The target was a bacterial gamma carbonic anhydrase family protein: MTLEERLERFLGKEPQIAPSAYVALGATIVGDVFLGPNSSVWPGSILRADINTIRIGESTNIQDGSILHLADDCPTVLGDFVTVGHAAVVHACTVEDEVLIGMHATILDGAVIGKGSTIGAHTLVKAGMRVPPGSLVLGVPGRVVRQVTEEEMCANRVLAEKYVSVAAAHRTRFSSFESD

The starting binder was a nanobody (VHH): EVQLVESGGGLVQAGDSLRLSCTASGRTEDAIYFAWFRQAPGKEREFVSVINWSGGITDYADSVRGRFSISADSAKNTVYLQMNSLKPEDTAVYYCAVNTKRRGGWLDREGVYDHWGQGTQVTVSS

This is the structural model for those sequences.
């Protein structure tokens, strides 16, 4: 596929957004992006699917100032109940369900983050890194330092669910400022 | 192209349940999302629910969340809307609509859907 064909196929598509999703004013969403039910995208976040796809699962939150992009041969796919902390960079990778990506973390091309894992704040997950399910990854470069506990894994899910509620509150307030 | 035929409408009492069907024919392989909309007399048509073929992605208008359930049987080319705890305000003509890859946007907007059924009447008496 040529660059011109990619731009027509991906940049030329409009995002598809589930009705229960919340997209804050000041977020940028371009191209072939799917936002699942109860997902949320917070101010200053950029989701740019101009040369490949971005898929955001149910109840996943993309916090303020985060940047999602991709590569020619590698889309960006986030599962359900994922939290992407403030100002994270999530690039051309797969993030499975119930993962927490700490603020300012960077996830590079071809990485796969296994279900329920936690990526610490400011952590660099190198290109191609395979993080097993339930891992705690810290540092620059990131390394698996231990398994997360059951409580930590549960906390990831609880945090994502909290953001569904917080986003609903924002949606209600936004609707209150609109005239019929 | 894709053609849609709704069925299962009727007259019921408040608190009753009813199941609507939407049968798709033609080039059904192009369908990505199916939605139900409804239009009460004198009102604008409004979103009710959306599903993809796998059934893994479902969403609902707030007014029906918890009472209505959307499902799909791709082997039968049919989408269902199970409506429980019906209220008089649910009285409307219910339309099935389908999205193909030609349209994007918020999945509760009519402009996203490029093929529509003729509608089936649901009347809920108090």
């Amino acid at each position: 596929m040529t660059l011109e064909e990619r731009l027509e196929r991906f940049l030329g598509k409009e995002p598809q957004i589930a009705p229960s999703a919340y997209v804050a004013l000041g977020a940028t969403i371009v191209g072939d992006v799917f936002l699942g039910p109860n997902s949320s995208v917070w101010p200053g976040s950029i989701l740019r699917a101009d040369i490949n796809t971005i898929r955001i699962g149910e109840s996943t939150n993309i916090q303020d100032g985060s940047i999602l992009h991709l590569a020619d041969d590698c889309p960006t796919v986030l599962g359900d109940f994922v939290t992407v902390g403030h100002a994270a960079v999530v690039h051309a990778c797969t993030v499975e369900d119930e993962v927490l990506i700490g603020m300012h973390a960077t996830i590079l091309d071809g990485a796969v983050i296994g279900k329920g894992s936690t990526i610490g704040a400011h952590t660099l997950v190198k290109a191609g890194m395979r993080v097993p399910p339930g891992s705690l990854v810290l540092g620059v470069p990131g390394r698996v330092v231990r398994q997360v506990t059951e409580e930590e894994m549960c906390a990831n899910r609880v945090l994502a669910e909290k953001y569904v509620s917080v986003a609903a509150a924002h949606r209600t307030r936004f609707s209150s400022f609109e005239s019929d | 192209e894709v053609q849609l035929v709704e069925s299962g409408g009727g007259l019921v009492q408040a608190g009753d349940s009813l199941r609507l069907s939407c049968t798709a024919s033609g080039r059904t392989e192009d369908a990505i999302y199916f939605a139900w909309f409804r239009q009460a007399p004198g009102k604008e048509r409004e979103f009710v629910s959306v599903i993809n073929w796998s059934g893994g992605i479902t969403d609902y208008a707030d007014s029906v969340r918890g009472r209505f359930s959307i499902s799909a049987d791709s082997a039968k080319n049919t989408v269902y809307l199970q409506m429980n705890s019906l209220k008089p305000e649910d009285t409307a003509v219910y339309y099935c609509a389908v999205n193909t890859k030609r349209r994007g946007g918020w999945l509760d907007r009519e402009g996203v859907y490029d093929h529509w059924g003729q509608g089936t009447q649901v009347t809920v008496s108090s």

The site lay mostly on loops near the target's N terminus, from Pro15 to Val23, together with Pro37 and the strand residue Phe34. The nanobody's CDR3 ran alongside this stretch, with the backbones of Gly105 and Leu107 hydrogen bonded to the target's main chain and Trp106 resting against target Ile17, Ala21 and Val23. Binder Phe47, Val50, Asp59, Leu107 and Asp108 gathered around target Pro19, while binder Ile57 met target Phe34 and Pro37. Residues are numbered sequentially along each chain, not by an antibody scheme. All structures and binding effects here were computed, and experiments might show something different.

The first mutant, Asp108→Phe in CDR3, was predicted to bind better than the starting design. Both side chains lay against target Pro19, so the partner stayed the same while the chemistry changed. A proline ring offers a carboxylate no hydrogen bond donor but stacks well on an aromatic face, which probably explained the gain. This mutant became the working design.

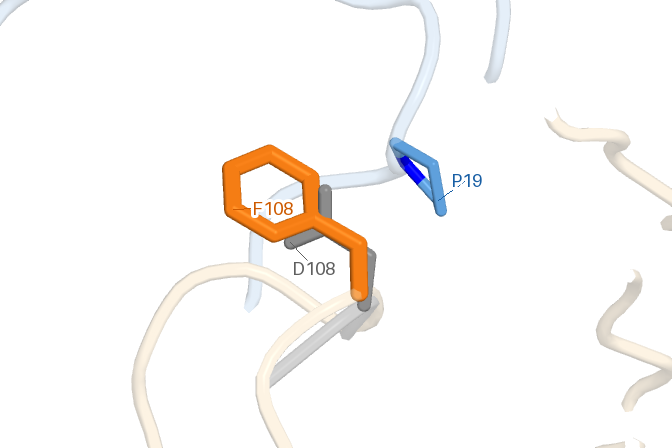
Binder Asp108→Phe beside target Pro19, with the old side chain in gray, the new one in orange and the target in blue. Each close-up shows one of several predicted models, with close polar atoms joined by dashes; the discussion ignores those that don't recur across predictions.

Asp59→Ile, in CDR2, ranked far worse than the working design. The aspartate had sat against target Pro19, Ser20 and Pro37, hydrogen bonding to both the side chain and the backbone of Ser20. Isoleucine cannot make those bonds and might have left the serine's polar groups covered but unpaired. The mutant could not be placed reliably on the target, so that reading rested on the old contacts alone.

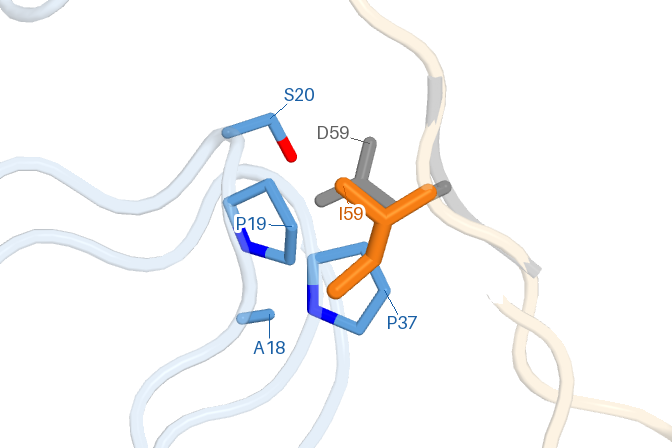
Binder Asp59→Ile laid onto the earlier design's pose, with target Ala18, Pro19, Ser20 and Pro37.

Asp59→His also brought a large predicted loss, and its position on the target was uncertain. Histidine can form hydrogen bonds, but it is bulkier than aspartate and usually neutral. Taken with the isoleucine result, this suggested that target Ser20 called for a compact acceptor in a particular geometry, and that polarity alone was not enough. Asp59 stayed.

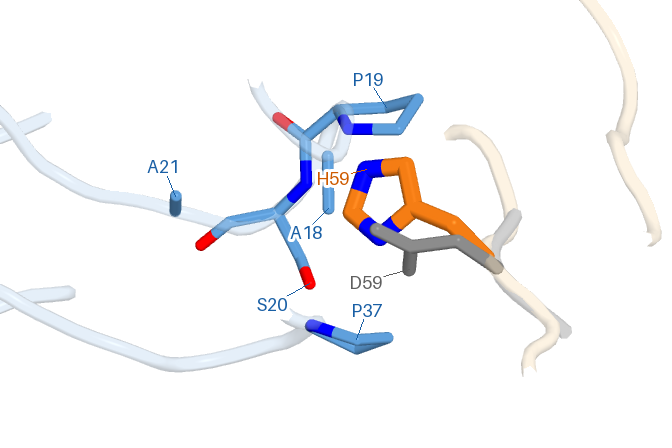
Binder Asp59→His superimposed on the earlier pose, near target Pro19, Ser20, Ala21 and Pro37.

With Gly104→Asp in CDR3, predicted binding was much weaker. The glycine had only grazed target Glu14, Pro15 and Gln16, yet without it no convincing complex emerged. It sat between binder Arg103 and Gly105, both of which bonded to the target through their backbones, so a side chain here might have disturbed their alignment. Repulsion from Glu14 was another possibility.

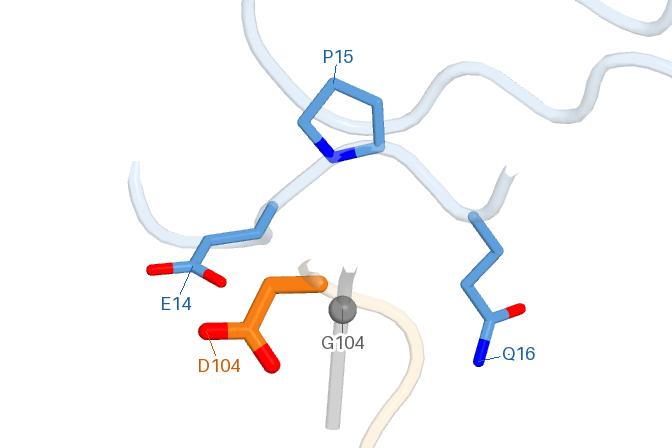
Binder Asp104, from the Gly104→Asp edit, overlaid on the earlier pose with target Glu14, Pro15 and Gln16.

Gly104→Met likewise ranked far below the working design, with no dependable binding mode. Methionine is uncharged and flexible, so charge repulsion could not account for both results. More likely the loop had no room for a side chain here, or needed backbone angles that only glycine adopts easily.

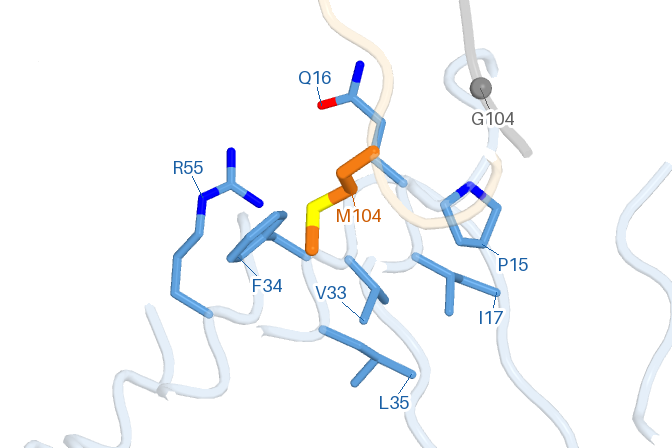
Binder Gly104→Met laid onto the earlier pose, among target residues including Pro15, Gln16, Ile17, Val33 and Phe34.

Phe108→Met was expected to hurt binding. Methionine still touched target Pro19, as phenylalanine had, so the contacts alone did not explain the difference. A flat, rigid ring may cover proline better than a flexible chain, and it gives up less freedom in doing so. The working design kept Phe108.

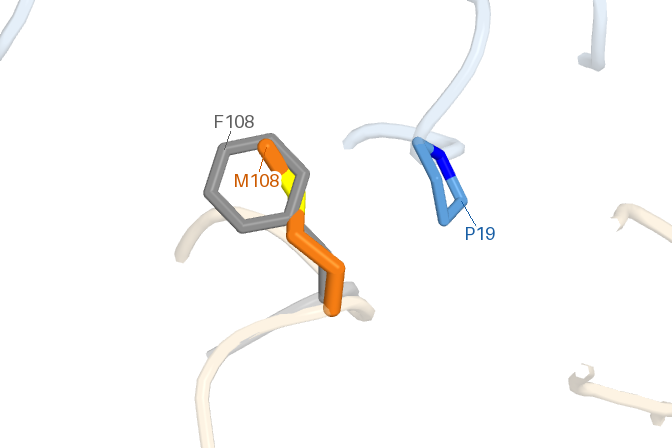
Binder Phe108→Met next to target Pro19.

Gly104→Thr was predicted to bind far worse. The glycine's light touch on target Glu14 through Gln16 gave way to a complex too uncertain to interpret. Threonine is fairly small, but it branches right beside the backbone, which would suit neither a tight space nor an unusual turn.

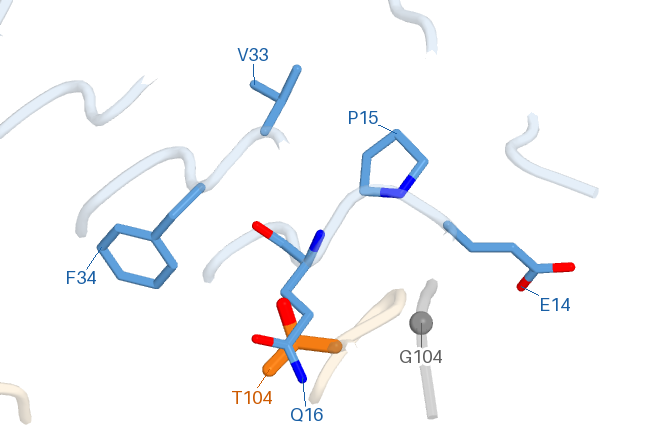
Binder Gly104→Thr superimposed on the earlier pose, with target Glu14, Pro15, Gln16, Val33 and Phe34.

In CDR1, Tyr33→Phe gave a predicted gain. The tyrosine had made only glancing contact with target Gln16 and Phe34, whereas phenylalanine settled against both. Removing the hydroxyl plausibly let the ring sit closer without burying an unpaired polar group. The edit joined Phe108 in the working design.

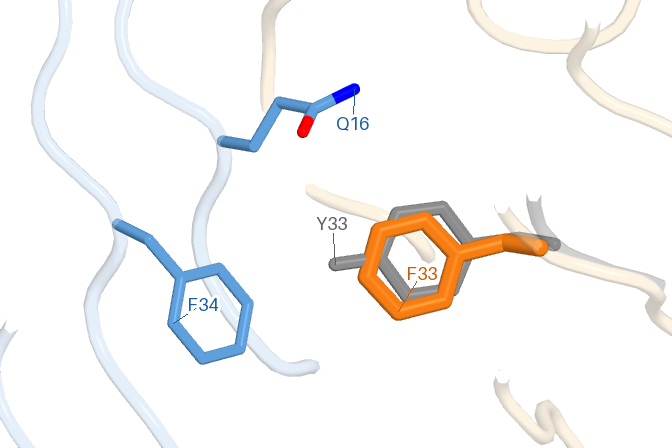
Binder Tyr33→Phe with target Gln16 and Phe34.

Tried again on this new background, Gly104→Thr still ranked far worse. Once more there was no trustworthy placement of the nanobody. Closer packing at binder position 33 evidently did not make up for whatever threonine disturbed in CDR3.

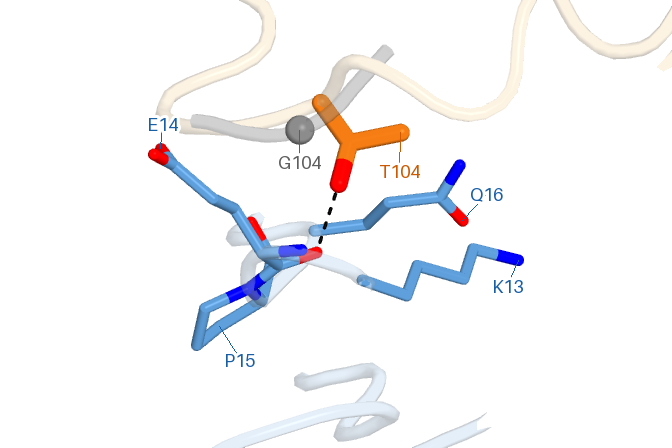
Binder Gly104→Thr near target Lys13, Glu14, Pro15 and Gln16.

Asn99→Gln, in CDR3, left predicted binding about the same. The asparagine had scarcely reached target Gln16, and the extra methylene let glutamine hydrogen bond to it. That bond may only have repaid the cost of taking the amides out of water and ordering a longer side chain. The edit was not carried forward.

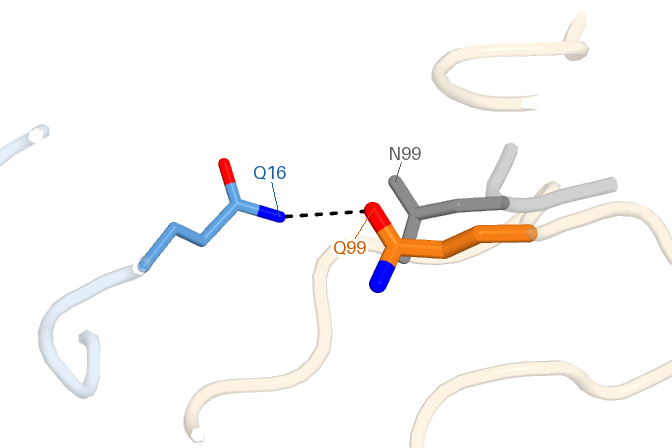
Binder Asn99→Gln beside target Gln16.

A large predicted loss followed Gly104→Asn, which had no well-defined position on the target. Asparagine is often the best substitute for glycine in turns with unusual backbone angles, so the result pointed somewhat toward crowding against target Glu14 through Gln16. It did not exclude a conformation that glycine alone could reach.

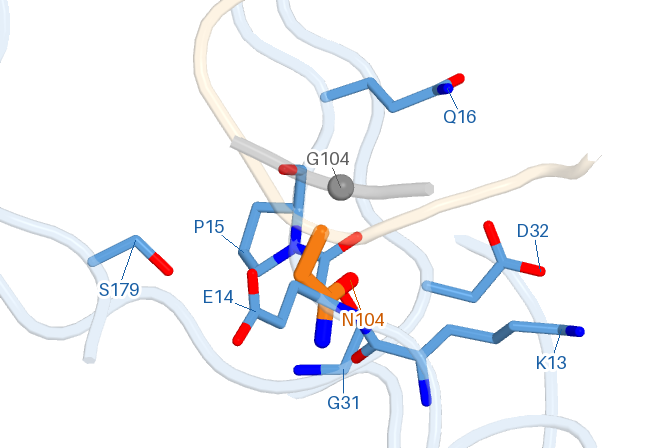
Binder Gly104→Asn overlaid on the earlier pose, with target residues including Lys13, Glu14, Pro15, Gln16 and Asp32.

Arg109→His ranked worse. In the working design, this CDR3 arginine formed a salt bridge with Glu178 near the target's C terminus, while histidine held no consistent contact with the target. The shorter, mostly neutral side chain presumably lacked both the reach and the charge, and Arg109 was retained.

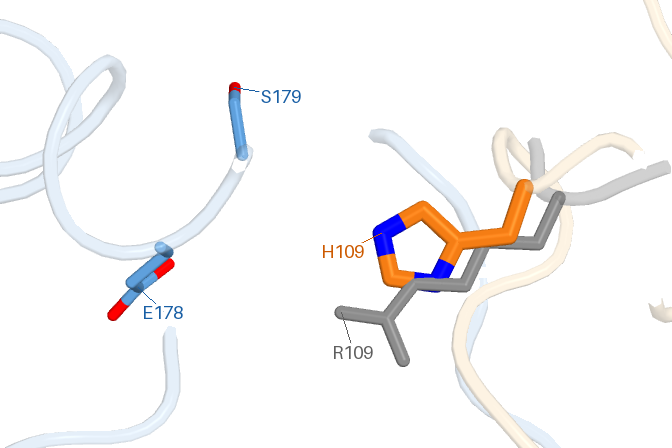
Binder Arg109→His with target Glu178 and Ser179.

Predicted binding became far weaker with Phe108→Trp. The indole still lay on target Pro19, but the neighboring salt bridge between binder Arg109 and target Glu178 disappeared. The larger ring may have shifted the loop to fit. Since replacing Arg109 itself had cost less, the missing bridge was probably only part of the penalty.

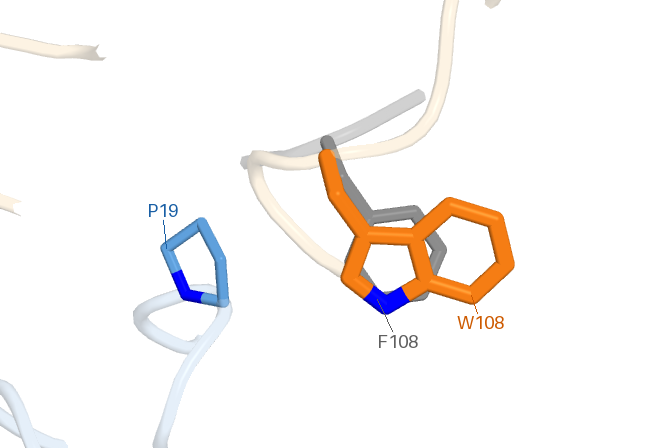
Binder Phe108→Trp against target Pro19.

The CDR3 mutant Gly105→Tyr was predicted to bind worse. Tyrosine added packing against target Glu14, Pro15, Ile17, Phe177 and Glu178, and kept the main-chain hydrogen bond to Ile17, but lost the one to Pro15. Nearby, the backbone of binder Arg103 let go of target Gln16, while that of binder Gly104 picked up target Glu14. The added surface apparently did not compensate for the rearranged backbone pairing, and Gly105 stayed.

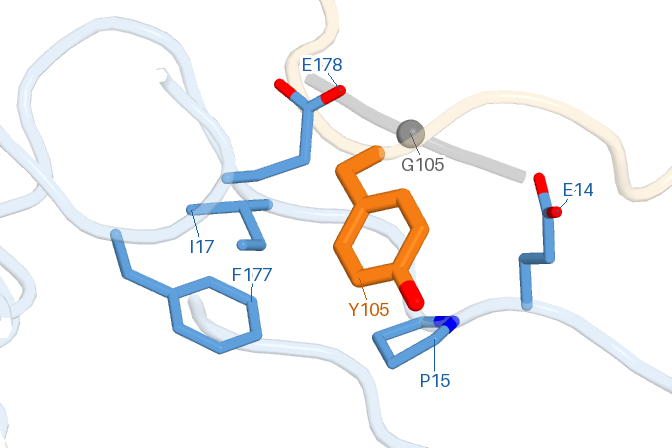
Binder Gly105→Tyr among target Glu14, Pro15, Ile17, Phe177 and Glu178.

Phe33→Trp was expected to help. Tryptophan preserved the packing against target Phe34 and turned the contact with target Gln16 into a hydrogen bond. An indole offers both an aromatic face and an NH donor, which seemed to match this pair of neighbors better than plain phenylalanine or the differently placed hydroxyl of tyrosine. The edit entered the working design.

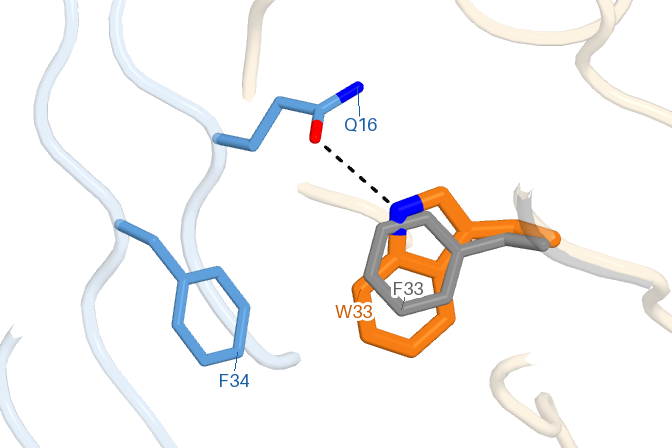
Binder Phe33→Trp with target Gln16 and Phe34.

The best design overall carried Tyr33→Trp/Asp108→Phe and ranked far better than the start, with a confidently predicted interface. Its sequence was: EVQLVESGGGLVQAGDSLRLSCTASGRTEDAIWFAWFRQAPGKEREFVSVINWSGGITDYADSVRGRFSISADSAKNTVYLQMNSLKPEDTAVYYCAVNTKRRGGWLFREGVYDHWGQGTQVTVSS

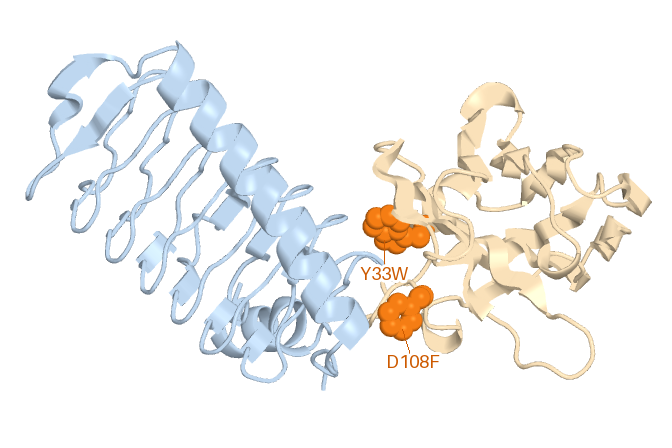
The whole final complex, with the target in pale blue, the binder in pale orange and the changed side chains, Trp33 and Phe108, as orange spheres.

For this target, the predictions favored a binder that surrounded target Pro19 with nonpolar side chains and paired its CDR3 backbone with target Pro15 and Ile17. Phenylalanine suited binder position 108 better than aspartate, methionine or tryptophan, whereas position 33 did best with tryptophan, facing target Gln16 and Phe34. They also favored keeping binder Asp59 for target Ser20, binder Arg109 for target Glu178, and glycine at binder positions 104 and 105.

Binder Phe47, Val50, Ile57, Trp106 and Leu107 supplied further packing, and the final model showed salt bridges from binder Asp62 to target Arg171 and from binder Arg102 to target Asp32. None of those positions was varied, so their preferences remained untested. The changes most strongly disfavored were adding a side chain at binder position 104, replacing the carboxylate at 59 and enlarging the ring at 108. The predicted gains came from fitting aromatic rings to target residues already within reach, with the backbone pairing left intact.